# Binder mutations against a CBS domain-containing protein

The target is a CBS domain-containing protein from Actinomycetes, and the sequence shown may be one domain of it.

Target sequence: MRITDVINHKGSSVVTAGPDQDLAHLVRLLTEHNIGAVVIAGPDGSVAGIAGERDVVRALAAYGSEALSHPISDVMAAEVRTVAMDDDLTDVAASMTELRVRHMPVLVDSQLAAIVSIGDIVKEPHRRPAERDGVPDQLRARATCPHVTCLSDRIDG

Starting binder, the first baseline: SEELFRELAEEIESLDGDDEEWRAVLAVLLNMYRRIRERSDEDPEARALEKEDLRENLEIGRRAIRRAEPDDAEDVLDRIYDAVMAQ

In silico complex, binder last:
Amino acid sequence: MRITDVINHKGSSVVTAGPDQDLAHLVRLLTEHNIGAVVIAGPDGSVAGIAGERDVVRALAAYGSEALSHPISDVMAAEVRTVAMDDDLTDVAASMTELRVRHMPVLVDSQLAAIVSIGDIVKEPHRRPAERDGVPDQLRARATCPHVTCLSDRIDG
Amino acid sequence: SEELFRELAEEIESLDGDDEEWRAVLAVLLNMYRRIRERSDEDPEARALEKEDLRENLEIGRRAIRRAEPDDAEDVLDRIYDAVMAQ
């Protein structure tokens, strides 16, 4: 099983934010899209980092409400492991466990194409029905994302 | 249980309107709970990992809530925890 199979199932939409946007914006993206992490895209569209629920909670615990006005770059993980469509699901899951990360961006030709979570990967060996009820996913809630690239990636595989 | 999500979301919105710290913490925790429920019974390994993440974030967020001292926020946090553990 490959990352391609996961993306075919979950879709390729990615929610992004800029590193200069504040944590209040990050909280809104996480909750409105019902997601655990947001890819942080630099000015050139590259992956500058990833920021998620843990980063928000840690910042609020350390700095209180002042943290909400801090830029995302202050709290994001700037060292981001990425994966490719051809990568094996077992290897990616092992990397997530070893690195203690729950999400990894997927790159195609050095461009951000998707994001996968540990939950997406462990679910793939048990094939999900093609239609999930109208549960919001990254595909459904993109309207407030600056620097958004929504990719409908069709994988020949 | 959808009614429980709506109740908690409304309660979070109605807490202290001038202090966003604990509202943001509770909103993040409620979002994690919502996601755990939506993964359903078909993915018990993913649910277990997400429950562990929620427990860790709950402990960290409790420190932020104590700094603000709102009694109602701790009640909301306890209700989120109980809902997750019932999954």

Every structure and every outcome below was computed by a model; none was measured in a laboratory.

## Round 1: p.Glu42Thr + p.Ile60Met

Binder Glu42, in the second helix, made only slight contact with target Lys123. Binder Ile60, in the third helix, packed against target Val57 and Arg58. With both mutations, the design was less likely to bind, by the model, and the baseline stayed as it was. Met60 kept both of its neighbors, while Thr42 had no lasting contact with the target. One plausible reason is that threonine has no negative charge to offer Lys123.

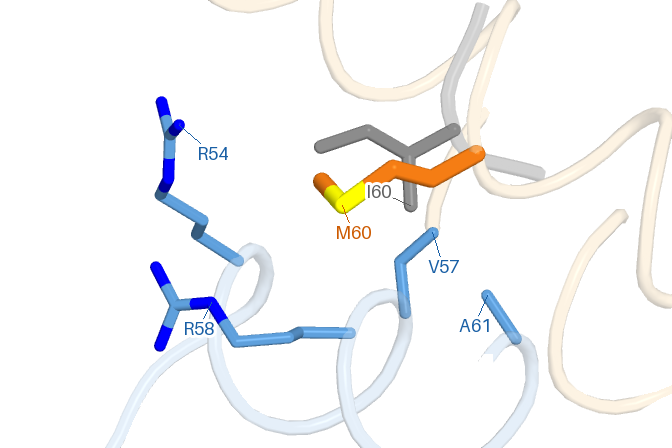
Close-up of p.Ile60Met near target Val57 and Arg58, with the old side chain in gray, the new one in orange and the target's residues in blue. Here and below, any dashes link polar atoms that lie close in one sampled model; the text follows the consensus of the predictions, so the two can differ.

## Round 2: p.Arg35Leu + p.Leu49Tyr

Arg35, in the binder's second helix, packed on target Ile35, hydrogen-bonded to that residue's backbone and formed a salt bridge with target Glu53. Leu49, in the third helix, packed on target Ile118. The pair was predicted to be severely damaging, so the baseline was kept. Leu35 still packed on target Asn34 and Ile35, but Tyr49 found no stable partner. The likely reason is that leucine, being uncharged, could not replace the salt bridge to Glu53.

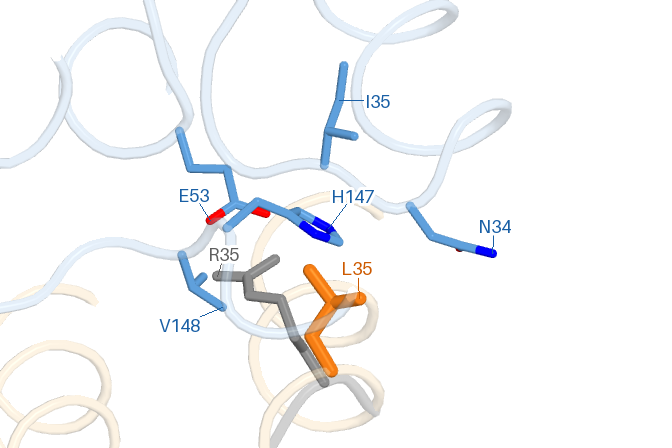
Close-up of p.Arg35Leu near target Asn34, Ile35 and Glu53.

## Round 3: p.Asn31Leu + p.Asn57Glu

Binder Asn31, in the second helix, packed on target Thr31 and hydrogen-bonded to Glu53 and to the backbone of Leu30 and Ile35. Binder Asn57, in the third helix, packed on target Arg54. The double mutant underperformed the baseline in silico and was not carried forward. Glu57 gained salt bridges with target Arg54 and Arg58, yet Leu31 kept only the packing on Thr31, and the binder shifted on the target. Leucine's side chain cannot hydrogen-bond, which may have cost more than the new charge pairs returned.

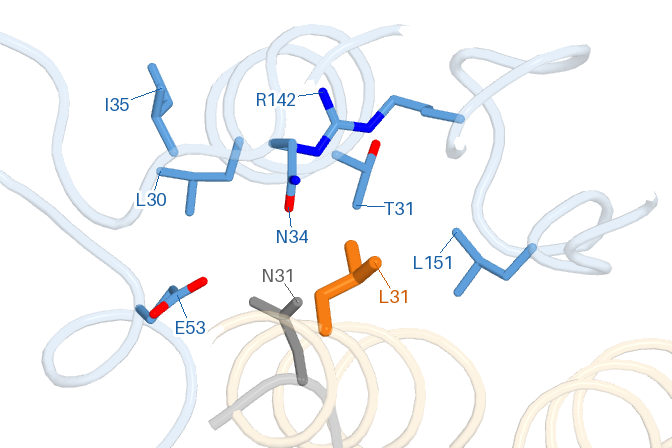
Close-up of p.Asn31Leu near target Leu30, Thr31, Ile35 and Glu53.

## Round 4: p.Glu38Met + p.Leu49Trp

Binder Glu38, in the second helix, hydrogen-bonded to target Asn34, and Leu49 again started from its packing on target Ile118. This combination was predicted to diminish binding, and the baseline did not change. Met38 made no lasting contact, and Trp49 only grazed target Arg102. Methionine's largely nonpolar side chain probably offered little to the polar Asn34.

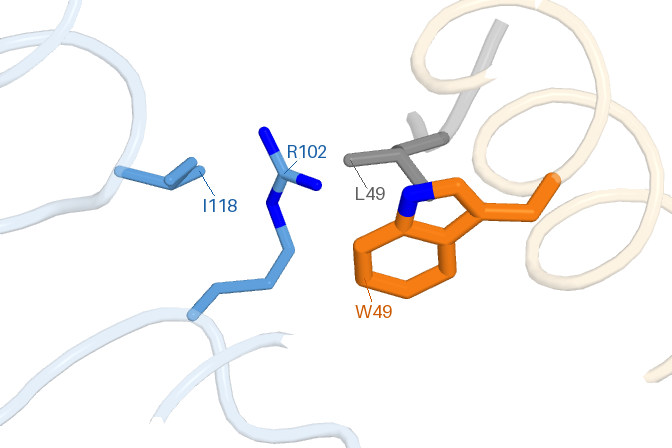
Close-up of p.Leu49Trp near target Arg102 and Ile118.

## Round 5: p.Glu20Trp + p.Asn57Trp

Glu20, near the start of the binder's second helix, packed on target Leu68, while Asn57 packed on target Arg54. With tryptophan at both positions, the design was far less likely to bind, by the model, and the baseline stood. The model could not place this variant reliably, so its new contacts cannot be read. Two large aromatic side chains may simply have been hard to fit, but nothing here separates their effects.

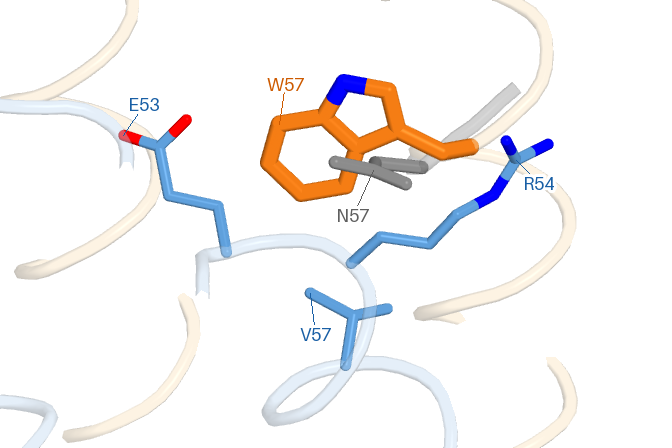
Close-up of p.Asn57Trp near target Glu53, Arg54 and Val57.

## Round 6: p.Glu20Asp + p.Arg35Phe

Glu20 packed on target Leu68, and Arg35 held its salt bridge with target Glu53 as well as its contacts with Ile35. The modelled interaction became much weaker, and the baseline was retained. Asp20 had only marginal contact with Leu68. Phe35 packed on target Asn34, Ile35 and Gly36, but the salt bridge was gone. As with leucine at this position, the lack of a positive charge to face Glu53 is a likely reason.

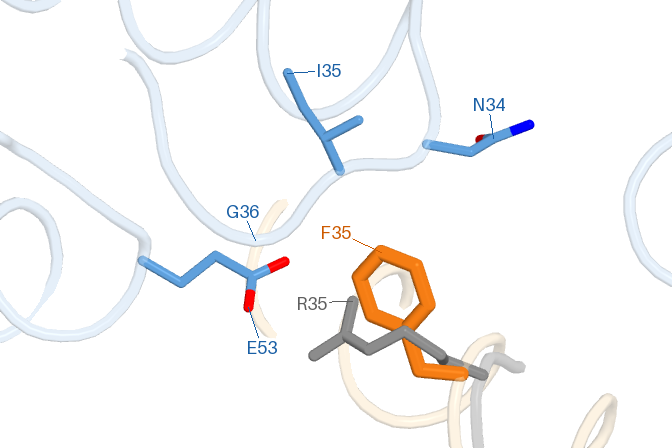
Close-up of p.Arg35Phe near target Asn34, Ile35, Gly36 and Glu53.

## Round 7: p.Asp19Glu + p.Leu49Phe

Binder Asp19, at the edge of the second helix, had a faint contact with target Ser65. Leu49 packed on target Ile118. Together the mutations underperformed the baseline in silico, so neither was adopted. Glu19 held no lasting contact, and Phe49 packed on target Arg102 instead of Ile118. The larger aromatic ring may have suited the space beside Ile118 less well than leucine did.

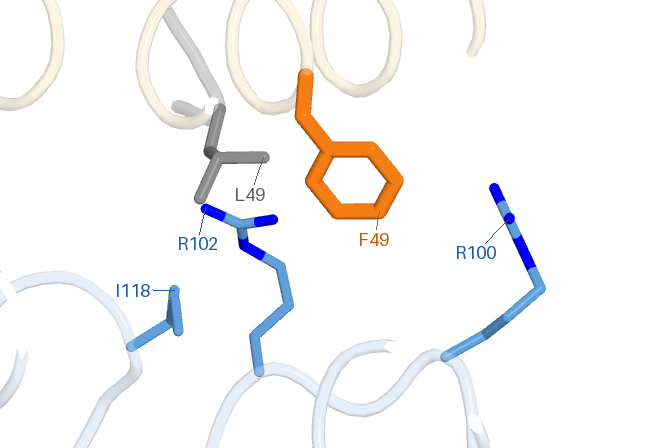
Close-up of p.Leu49Phe near target Arg102 and Ile118.

## Round 8: p.Asn57Met + p.Arg67Val

Asn57 packed on target Arg54. Arg67, late in the binder's third helix, hydrogen-bonded to the backbone of target Leu60 and Ala61. The pair was predicted to be tolerated, with binding about level with the baseline, which remained in place. Met57 packed on both Arg54 and Val57, whereas Val67 lost its target contacts, and the binder's placement shifted. Added nonpolar contact at one position may have offset lost hydrogen bonds at the other.

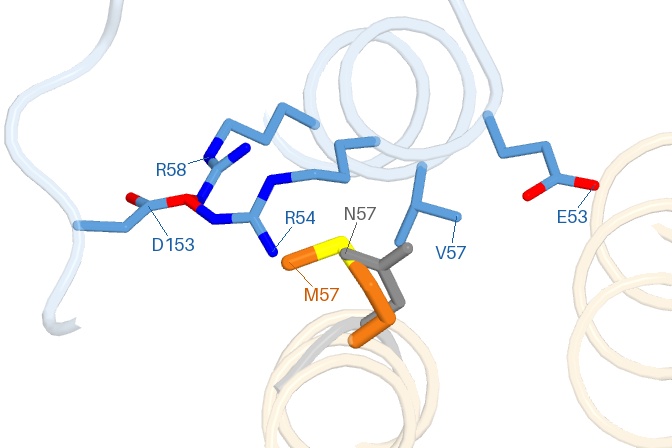
Close-up of p.Asn57Met near target Arg54 and Val57.

## Round 9: p.Asp19Val + p.Ala24Leu

Asp19 lightly touched target Ser65, and Ala24, one turn or so further along the helix, packed on target Leu68. The double mutant was less likely to bind, by the model, and was set aside. Val19 had no stable contact. Leu24 packed on target Val27 rather than Leu68, while binder Asn31 lost its packing on Thr31 and its bond to the backbone of Ile35. The bulkier leucine may have disturbed a closely fitted stretch of helix.

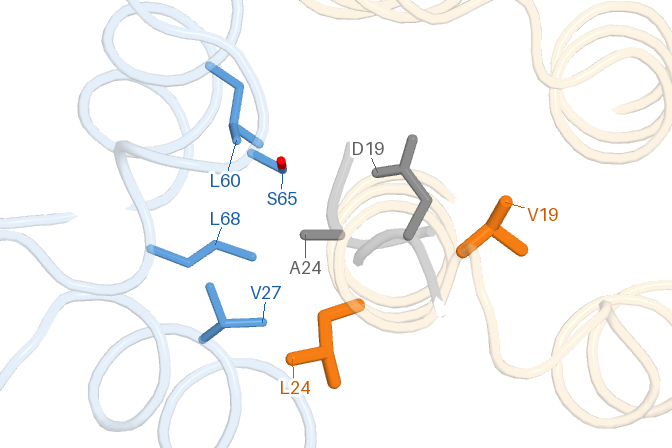
Close-up of p.Ala24Leu and p.Asp19Val near target Val27, Ser65 and Leu68.

## Round 10: p.Asp19Leu + p.Glu21Ala

Asp19 started from the same faint contact with target Ser65, and binder Glu21 packed on target Gly64 and Ser65. The combination was predicted to be damaging, and the baseline was unchanged. Leu19 made no lasting contact, but Ala21 still packed on Gly64 and Ser65, and neighboring binder Asp18 gained hydrogen bonds and packing at Ser65. These contacts do not explain the poorer result.

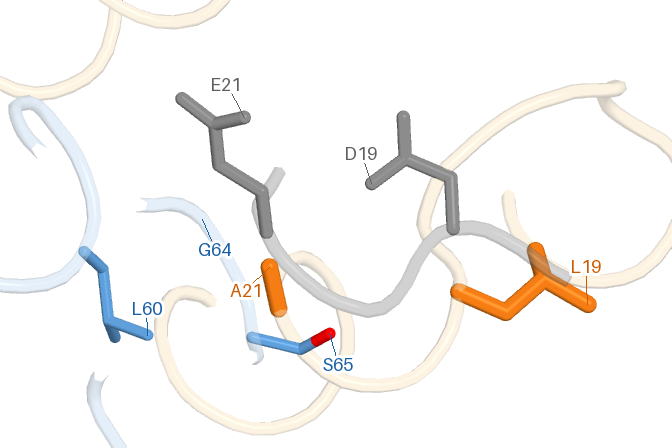
Close-up of p.Glu21Ala and p.Asp19Leu near target Gly64 and Ser65.

## Round 11: p.Asn31Ser + p.Leu49Ile

Asn31 packed on target Thr31 and hydrogen-bonded to Glu53 and to the backbone of Leu30 and Ile35. Leu49 packed on target Ile118. This pair outperformed the baseline in silico, and both mutations were carried forward as the new baseline. Ser31 kept the packing on Thr31 and hydrogen-bonded to target Asn34, though the earlier bonds were lost. Ile49 packed on Arg102 as well as Ile118. Serine is small and still polar, which may suit this spot, but the two effects were not separated.

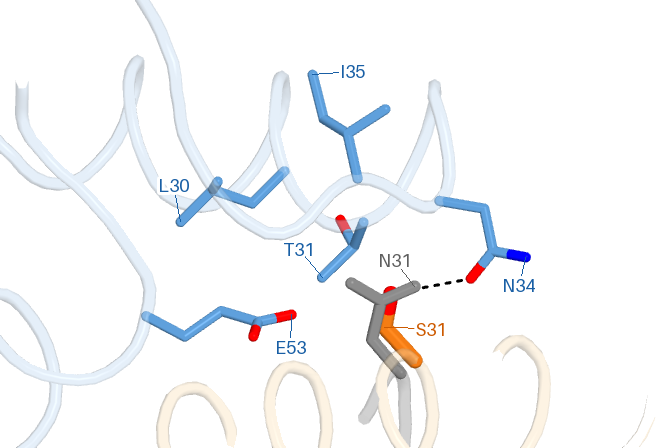
Close-up of p.Asn31Ser near target Thr31, Asn34 and Glu53.

## Round 12: p.Glu21His + p.Glu45Pro

In the new baseline, Glu21 packed on target Gly64 and Ser65 and hydrogen-bonded to the backbone of Ser65. Glu45, early in the binder's third helix, made slight contact with target Val122, Arg128 and Pro129. The modelled interaction got weaker, so the baseline held. His21 packed on Leu60, Gly64 and Ser65 but lost the backbone bond, and Pro45 was left with a faint touch on Val122. Binder Arg67 also lost its bonds to the backbone of Leu60 and Ala61. Those missing hydrogen bonds may account for part of the drop.

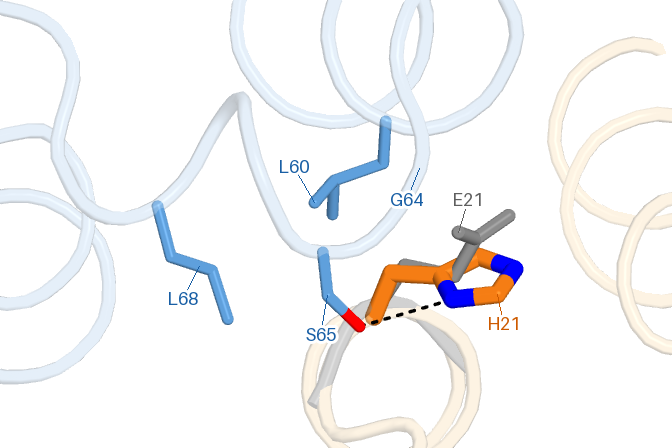
Close-up of p.Glu21His near target Leu60, Gly64 and Ser65.

## Round 13: p.Ile60Tyr + p.Ala64Trp

Ile60 packed on target Val57 and Arg58, and Ala64, one turn later in the third helix, packed on target Leu60 and Ala61. The two mutations together were predicted to diminish binding sharply, and the baseline stayed. Tyr60 packed on Val57 and Ala61, while Trp64 kept its neighbors and added a hydrogen bond to the backbone of Leu60. The binder nevertheless shifted, and Glu21 lost its contacts with Gly64 and the backbone of Ser65. Two bulky rings side by side probably demanded more room than the site allowed.

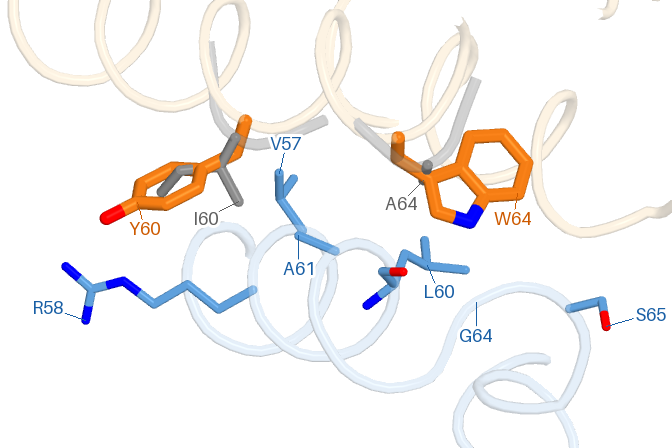
Close-up of p.Ile60Tyr and p.Ala64Trp near target Val57, Leu60 and Ala61.

## Round 14: p.Met32Gln + p.Ile49Leu

Binder Met32, in the second helix, packed on target Glu53. Ile49 packed on target Arg102 and Ile118. With both changes, the design was more likely to bind, by the model, and it became the new baseline, returning position 49 to leucine. Gln32 still packed on Glu53, and Leu49 now packed on target Val122. The binder shifted slightly in its contacts, gaining a hydrogen bond from Asn57 to Arg54 but losing others. Glutamine's polar side chain may be a better neighbor for charged Glu53 than methionine's, though the pair was tested only together.

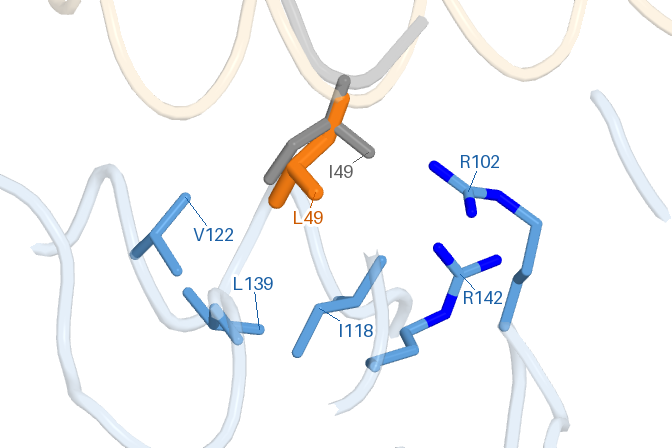
Close-up of p.Ile49Leu near target Arg102, Ile118 and Val122.

## Round 15: p.Val28His + p.Arg55Lys

Binder Val28, in the middle of the second helix, packed on target Val27 and Glu53. Arg55, in the third helix, had no lasting target contact. The pair was predicted to be highly damaging, and the baseline was kept. Lys55 also made no stable contact. His28 hydrogen-bonded to Thr31 and Glu53 but no longer packed on Val27, and contacts from binder Ala24, Ser31 and Glu38 were lost. A polar ring is probably a poor substitute for valine beside a nonpolar residue.

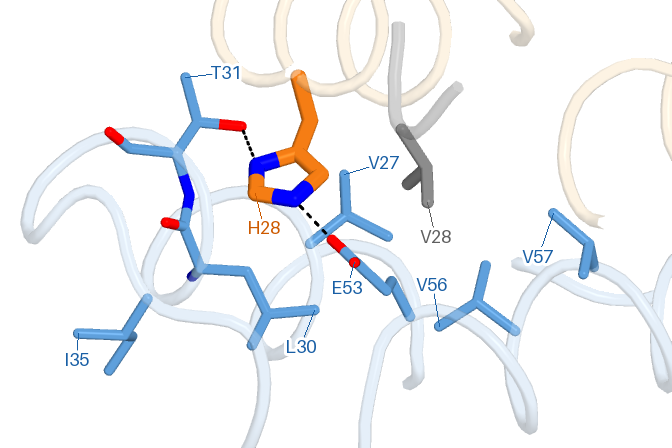
Close-up of p.Val28His near target Val27, Thr31 and Glu53.

## Round 16: p.Leu29Arg + p.Ala46Gly

Binder Leu29, in the second helix, lightly touched target Val57, and Ala46, in the third, packed on target Gly119. The double mutant fell far below the baseline in silico and was not adopted. Arg29 made only slight contact with Glu53 and Val57, and Gly46 only skimmed Gly119 and Val122. The binder shifted, and Asn57 lost its packing on Val57. Glycine has no side chain to pack and tends to loosen helices, a possible reason for part of the loss.

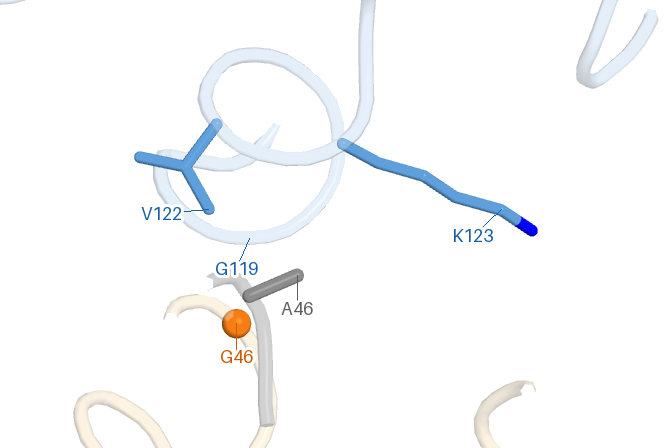
Close-up of p.Ala46Gly near target Gly119 and Val122.

## The final design

The overall best was the baseline set in round 14. It differs from the start only by p.Asn31Ser and p.Met32Gln, since position 49 went from leucine to isoleucine and back.

Final binder: SEELFRELAEEIESLDGDDEEWRAVLAVLLSQYRRIRERSDEDPEARALEKEDLRENLEIGRRAIRRAEPDDAEDVLDRIYDAVMAQ

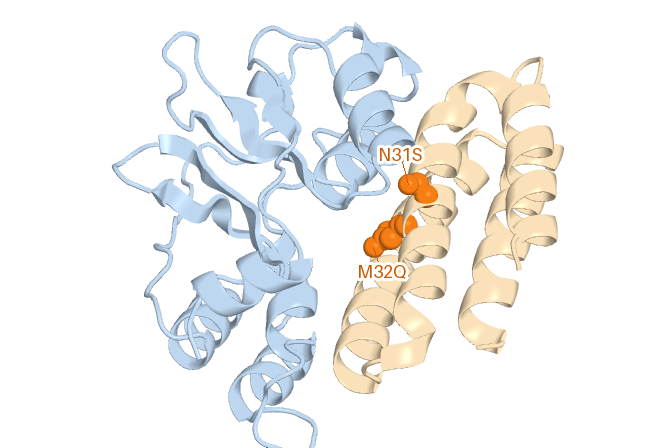
The whole final complex, with the target in pale blue, the binder in pale orange and the side chains that differ from the start as orange spheres.

## What this target wants from a binder

The predictions favor two binder helices that combine nonpolar packing with well-placed charge. Arg35 is the clearest charged position: it pairs with target Glu53, and both uncharged replacements came with large predicted losses, although each had a partner mutation. Glu42 facing Lys123, Arg39 facing Asp120, and Asp53 and Glu56 facing target arginines follow the same logic, though most of these were never tested by mutation.

At position 31, a small polar side chain is favored over leucine. At position 32, glutamine beside Glu53 appeared in a better-ranked pair. Position 49 seems to want a mid-sized aliphatic residue: leucine and isoleucine both featured in improved designs, while tyrosine, tryptophan and phenylalanine appeared only in poorer ones.

Val28, Ile60, Ala24, Ala46 and Ala64 are best left as compact, nonpolar residues against the target's Val27, Val57, Ala61, Leu68 and Gly119. Position 57 is more forgiving, since methionine was tolerated there, but tryptophan came with a large loss.

The predictions advise against removing the charge at 35, crowding the third helix with aromatic rings, or counting new hydrogen bonds as proof of improvement, since several poorer designs gained them. Because mutations were tested in pairs, each single-position lesson remains provisional.